The surface this minibinder covers on the DUF3467 domain-containing protein from Bacillaceae is mostly β-strand. Exposed strand edges offer backbone hydrogen bonds, while methionines, a proline-bearing turn and a charged C-terminal stretch give side chains something to rest against.

The target sequence is: MDTVPFNVYCNSIDIMMGLHDIILNLQKQSPTENIYLGQVTMSPQHAKQFAYLLLEHVKKYEEIFGEIPSPPSEEKMRELSEQGIIGVKSGE

The 82-residue starting binder is: PSLLDRFKDVVKEVLREKGRRVVEVVLRLAEAIGYLEFRIVTVDPRDPGSLLFYFGTFVFAPSQPEEVVLRRFRVFMERLLQ

Co-folded model of the target and the binder:
């Protein structure tokens, strides 16, 4: 059985992490639908190596092509929460 | 109950239906733009001495009826938390 590579556009990743593995759930989300694309499972060691590799390449991208706009900082998110612009709920 | 409370209820209902023991559910909702971030921590059913951590986002159109949004969210959670 031939292995068929996939090529997907992913704009959202949900992460499950446990003691023995880290799973990336790949999604294509829009305001009206959520399309599940698949999963990538890594050992924690591999996931750590991948995180560093990806970050290094993002830094190189920005050196060559310019800064990628950042999402709001945690400080800004706290300010938005205090202003009632976002809601936060936690508990068991 | 707020939409945020209803999102939390969906998570808890899904976990209960799957027999999962919840440790923590944290939701951050920007309702005006239809954006929900979640962090869910459960006991690992295969190894009760360890935990599973789920991190991600769910987006929706603020104009969608709340019941439609919650139904979509439930399907999403059922797939994620299986």
């Amino acid at each position: 059985m031939d292995t068929v590579p996939f090529n997907v556009y992913c704009n959202s990743i949900d992460i499950m992490m446990g003691l023995h593995d880290i799973i990336l759930n790949l999604q294509k989300q829009s305001p009206t639908e959520n399309i599940y694309l698949g999963q990538v499972t890594m050992s924690p060691q591999h996931a750590k190596q991948f995180a560093y590799l990806l970050l290094e390449h993002v830094k190189k991208y920005e050196e060559i092509f310019g800064e990628i706009p950042s999402p709001p900082s945690e400080e800004k998110m706290r300010e938005l929460s205090e202003q009632g612009i976002i809601g936060v709920k936690s508990g068991e | 109950p707020s939409l945020l409370d209803r999102f939390k209820d969906v998570v808890k209902e899904v976990l209960r239906e799957k027999g999962r023991r919840v440790v923590e559910v944290v939701l951050r909702l920007a309702e005006a733009i239809g954006y929900l971030e979640f962090r869910i921590v459960t006991v690992d059913p295969r190894d009760p001495g360890s935990l599973l951590f789920y991190f991600g986002t769910f987006v929706f159109a603020p104009s969608q009826p709340e019941e439609v949004v919650l139904r979509r969210f439930r399907v999403f959670m059922e797939r994620l938390l299986q």

All structures here are computed, and the effect of each edit is inferred from a model's assessment of the interface rather than measured.

The binder's first strand pairs with target G87, K89 and G91, with its first helix alongside. Its third strand pairs with target I15 and M17, and its second helix meets the target turn at P31 and T32. Each round edits the parent, the best design so far.

Round 1 makes L4→K/E24→R/R28→M. Helical L4 lies against target G87, V88 and K89; on the first strand, E24 grazes target G91, and R28 forms a salt bridge with target E74 while touching V88. Predicted binding is about unchanged, and the parent stays. M28 rests on target E74, K4 and R24 find no steady partner, and the binder shifts, losing first-helix contacts with target K89 and E92. Those contacts seem dispensable in this combination.

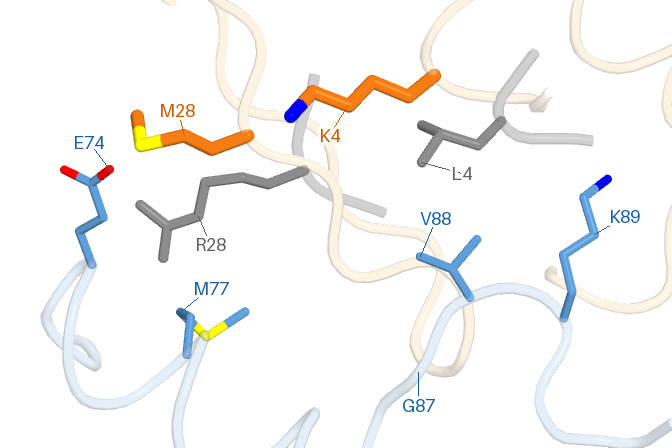
L4→K/R28→M near target E74, V88 and K89, with old side chains gray, new ones orange and target residues blue. Here and below, any dashes link polar atoms that lie close in one sampled model; a bond that most other predictions lack is treated as absent in the text.

Round 2 tries F38→H/L51→S/T57→H. Second-strand F38 touches target D14. On the third strand, L51 skims target M17 to L19, and T57 hydrogen-bonds to target S12, D14 and Q29. The variant is far less likely to bind, by the model, and cannot be placed reliably. Histidine may crowd the threonine's polar site, or the lost hydrophobic side chains may weaken the fold.

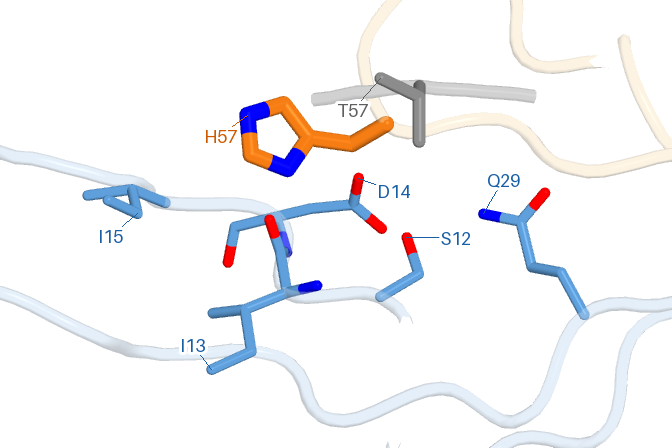
T57→H, overlaid on the parent's pose, near target S12, D14 and Q29.

In round 3, F60→L replaces a third-strand ring that only brushes target P31. The edit is predicted to diminish binding. The pose becomes uncertain, and so marginal a contact does not explain the loss.

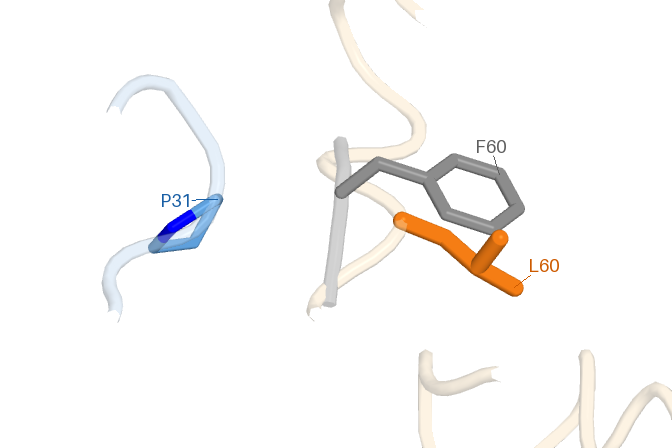
F60→L, overlaid on the parent's pose, beside target P31.

Round 4 makes R28→Y, replacing the arginine that reaches target E74 and V88. The model finds binding about as likely as before, so the parent is retained. Tyrosine keeps the V88 contact without the salt bridge, suggesting that this charge pair adds little.

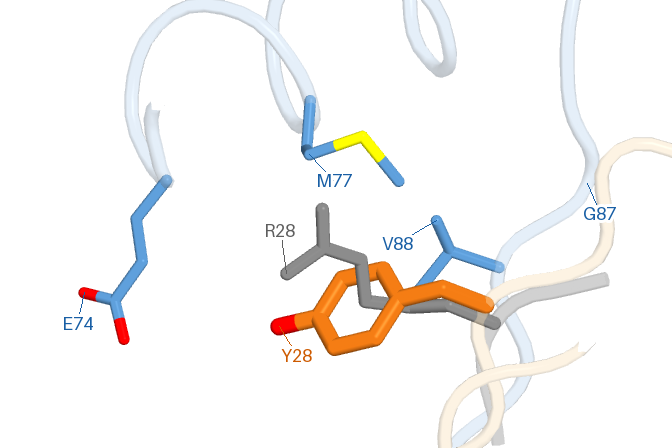
R28→Y among target E74, M77 and V88.

Round 5 combines R28→I/F58→T/R79→W. Besides the partner of target E74, this changes third-strand F58, which lies on target N34, and second-helix R79, which lies on target Y36. Predicted binding diminishes sharply. No dependable pose emerges, and the loss cannot be assigned to any one edit.

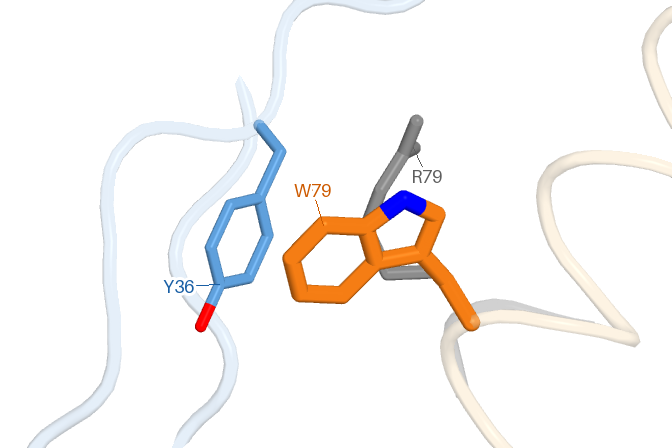
R79→W, overlaid on the parent's pose, beside target Y36.

Round 6 makes K12→R/L29→N/F38→K. First-helix K12 hydrogen-bonds to the backbone of target E92, first-strand L29 pairs with target G87, and F38 meets target D14. By the model, binding becomes much less likely, with no settled arrangement. Polar replacements for hydrophobic strand residues could destabilize the binder's sheet, though the effects are not separated.

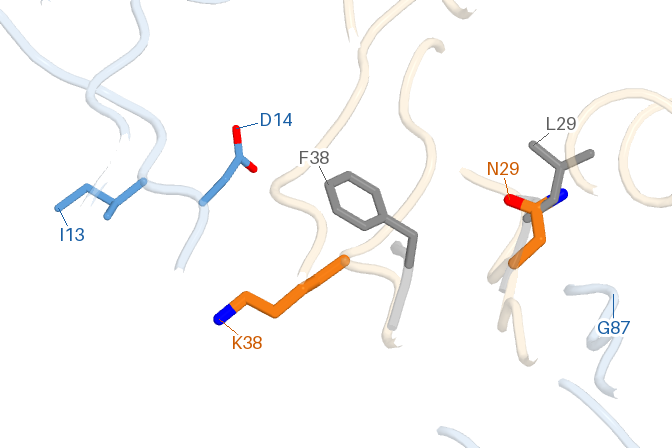
L29→N/F38→K, overlaid on the parent's pose, near target I13, D14 and G87.

Round 7 tests F60→V at the ring that skirts target P31. Predicted binding holds roughly level, and the edit is not kept. Valine has no lasting target contact; the binder shifts, bringing its loop residue Q64 onto target T32 and taking L4 off target G87 to K89. A ring appears unnecessary here, but the contacts do not show why valine fares better than leucine.

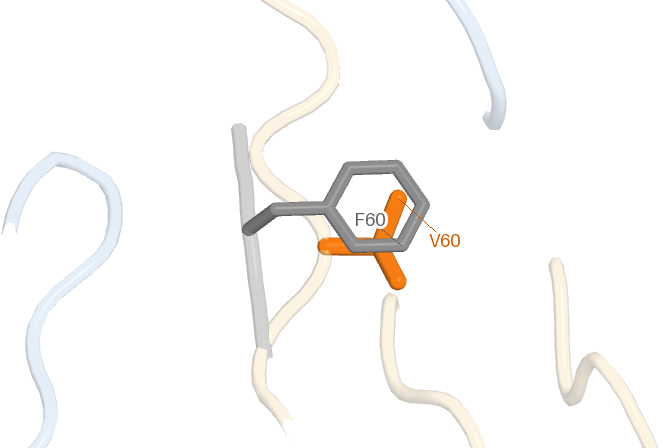
F60→V, with the parent overlaid on the new pose.

Round 8 introduces K12→S/Y54→L/F60→Y. K12 holds target E92, third-strand Y54 leans on target M16, and F60 sits at the edge of target P31. Together the edits are predicted to diminish binding, and placement is uncertain. Shorter side chains at binder positions 12 and 54 might reach their partners less well.

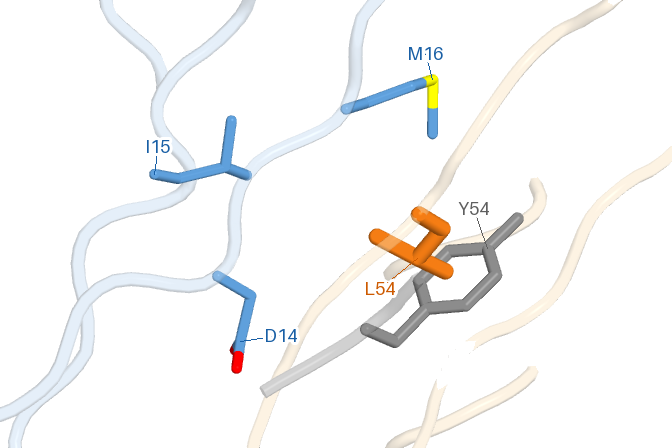
Y54→L near target D14, I15 and M16.

Round 9 alters the third strand with L51→Y/L52→I/F53→W. L51 scarcely meets the target, L52 touches target M16, and F53 both pairs with and covers target M17. The model makes this variant far less likely to bind and gives no trustworthy pose. Added bulk may obstruct strand pairing.

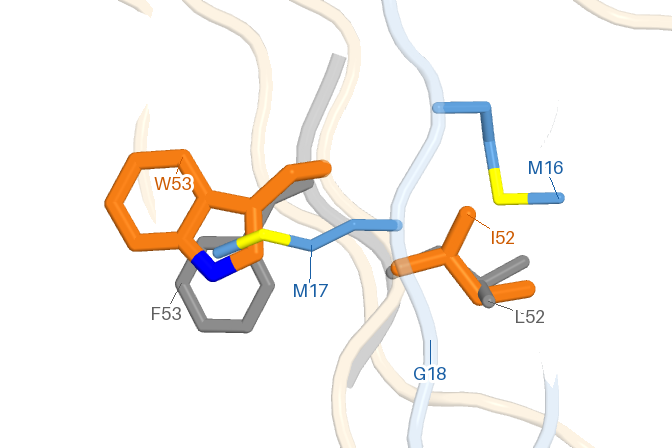
L52→I/F53→W, overlaid on the parent's pose, near target M16, M17 and G18.

Round 10 makes F53→M alone, at the ring covering target M17. There is little change in predicted binding, and the parent stands. Methionine preserves the backbone bond and the packing, while binder F76 gains contact with target D14. A flexible hydrophobic chain apparently substitutes for the ring.

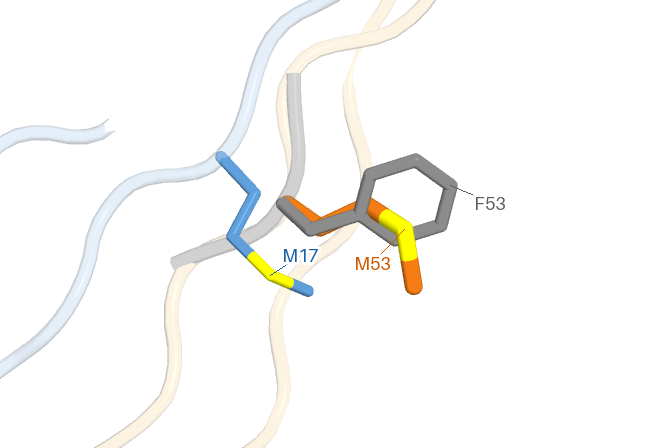
F53→M beside target M17.

In round 11, F55→H changes a third-strand residue that pairs with target I15 and rests on M17. The edit is predicted to boost binding, and this variant becomes the parent. Histidine keeps the backbone bond but gives up the M17 contact. A smaller, more polar ring may suit this strand edge, although the contacts alone do not explain the gain.

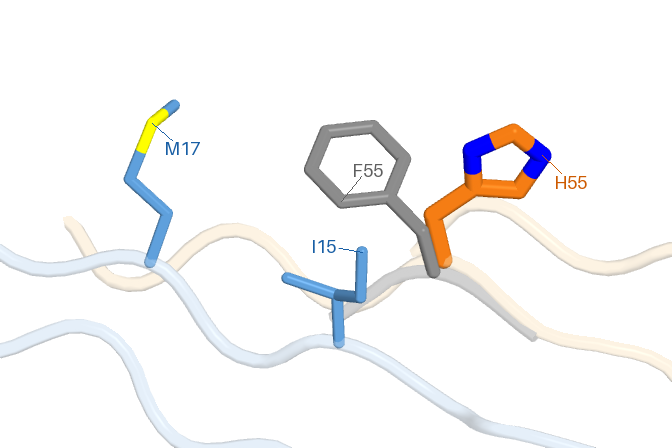
F55→H near target I15 and M17.

Round 12 applies R72→S to the new parent. From the second helix, R72 hydrogen-bonds to target N34 and the backbone of P31 and T32. Binding is predicted to diminish greatly, and the pose is unresolved. Serine is probably too short to replace arginine, whose long side chain delivers hydrogen-bond donors to the turn.

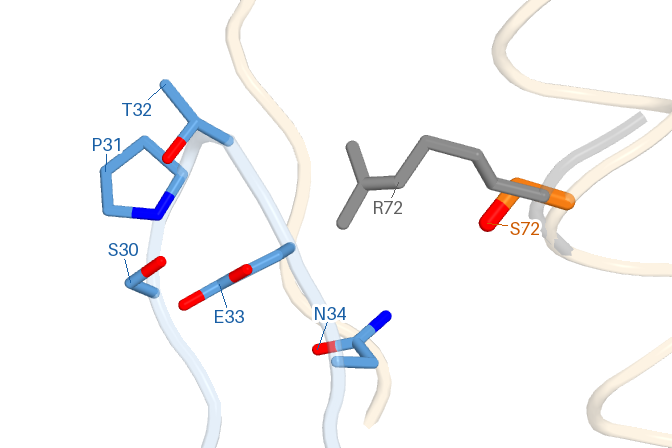
R72→S beside target S30 to N34.

Round 13 makes V23→F/F53→L/F58→H. First-strand V23 grazes target E92, F53 covers target M17, and F58 lies on target N34. This combination is much less likely to bind, by the model. F23 has no steady partner, L53 keeps its M17 contacts, and H58 hydrogen-bonds to N34, while binder R72 loses that bond and V59 trades target S30 for P31. Competition for N34 is one possible cause, but no edit is isolated.

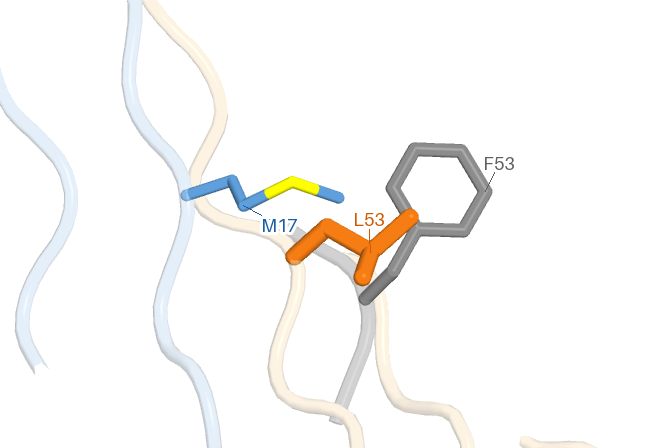
F53→L beside target M17.

Round 14 changes only the ring over target N34, with F58→D. Predicted binding falls steeply, leaving no reliable pose. A likely reason is that aspartate removes nonpolar surface and puts a charge where shedding water is costly. This fits the losses in the variants carrying threonine or histidine here.

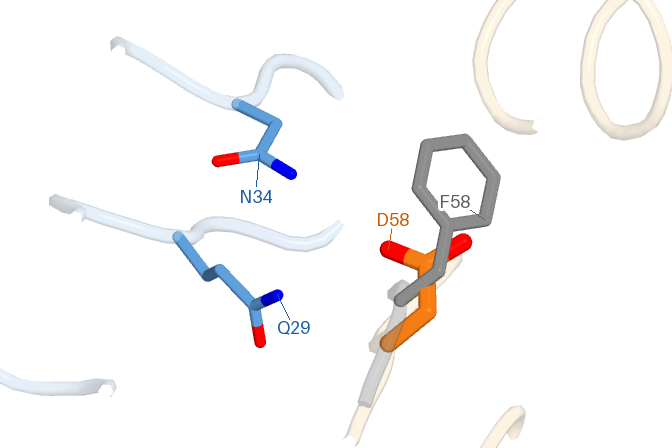
F58→D near target Q29 and N34.

Round 15 tries V26→Y/R28→H/Q64→L. First-strand V26 touches target S90, R28 engages target E74, M77 and V88, and Q64 skims target P31 and T32. The model rates binding less likely. H28 hydrogen-bonds to target E74, L64 only brushes target P31, and V59 gains a backbone bond to target N34, but Y26 and L4 lose their target contacts. A looser hold on the target's C-terminal strand may be responsible.

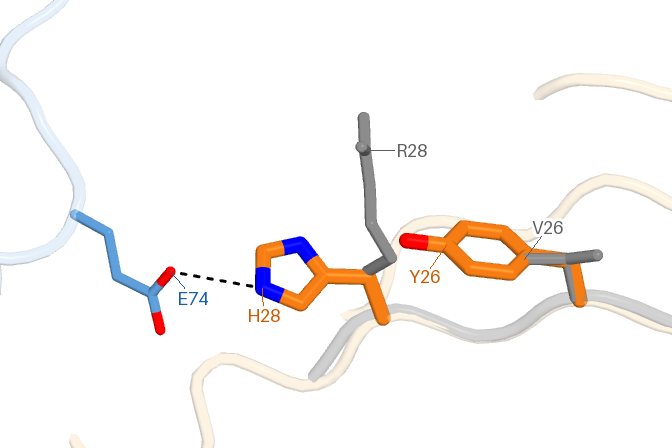
V26→Y/R28→H and target E74, with the parent overlaid on the new pose.

Round 16 makes K8→F/F58→L/V59→Q. First-helix K8 touches target K89 and bonds to the S90 backbone; F58 lies on target N34; third-strand V59 makes a backbone bond to target Q29 and touches S30. The edits are predicted to boost binding greatly and are carried forward. F8 spreads over target K89 to G91, L58 lightly meets target Q29 and N34, and Q59 keeps the backbone bond while covering target S30 and P31. Binder Q64 reaches target T32, R72 adds target E33 and exchanges its T32 backbone bond for S30, and F38 leaves target D14. Better packing at the C-terminal strand, the turn or both could explain the gain, but no single edit can be credited.

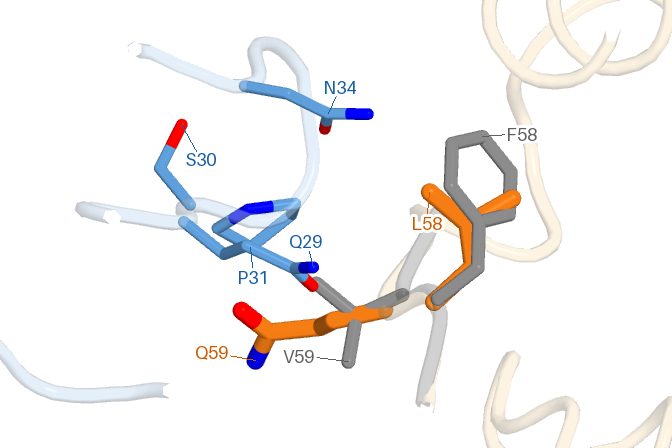
F58→L/V59→Q among target Q29, S30, P31 and N34.

The best design overall carries K8→F/F55→H/F58→L/V59→Q and is far more likely to bind than the start, by the model, with a confidently predicted interface.

Its sequence is: PSLLDRFFDVVKEVLREKGRRVVEVVLRLAEAIGYLEFRIVTVDPRDPGSLLFYHGTLQFAPSQPEEVVLRRFRVFMERLLQ

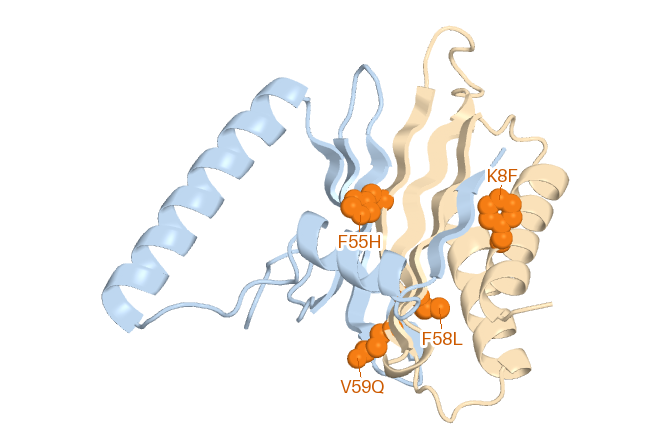
The final complex, with the target pale blue, the binder pale orange and side chains that differ from the start as orange spheres.

The predictions favor a binder that pairs backbone to backbone along both target edges: binder positions 25, 27 and 29 with target G91, K89 and G87, and positions 53 and 55 with target M17 and I15. Binder position 53 accepts phenylalanine or methionine, and 55 does better with histidine than phenylalanine. Near the target turn, the model favors arginine's long hydrogen-bonding reach at binder position 72 and a hydrophobic residue at 58. Phenylalanine at 8, leucine at 58 and glutamine at 59 are supported as a set, whereas the salt bridge from 28 appears optional.

The predictions argue against serine at binder position 72, aspartate at 58 and leucine at 60. On the weaker evidence of combined edits, they also discourage added bulk at 51 and 53 and polar replacements for the binder's L29 and F38.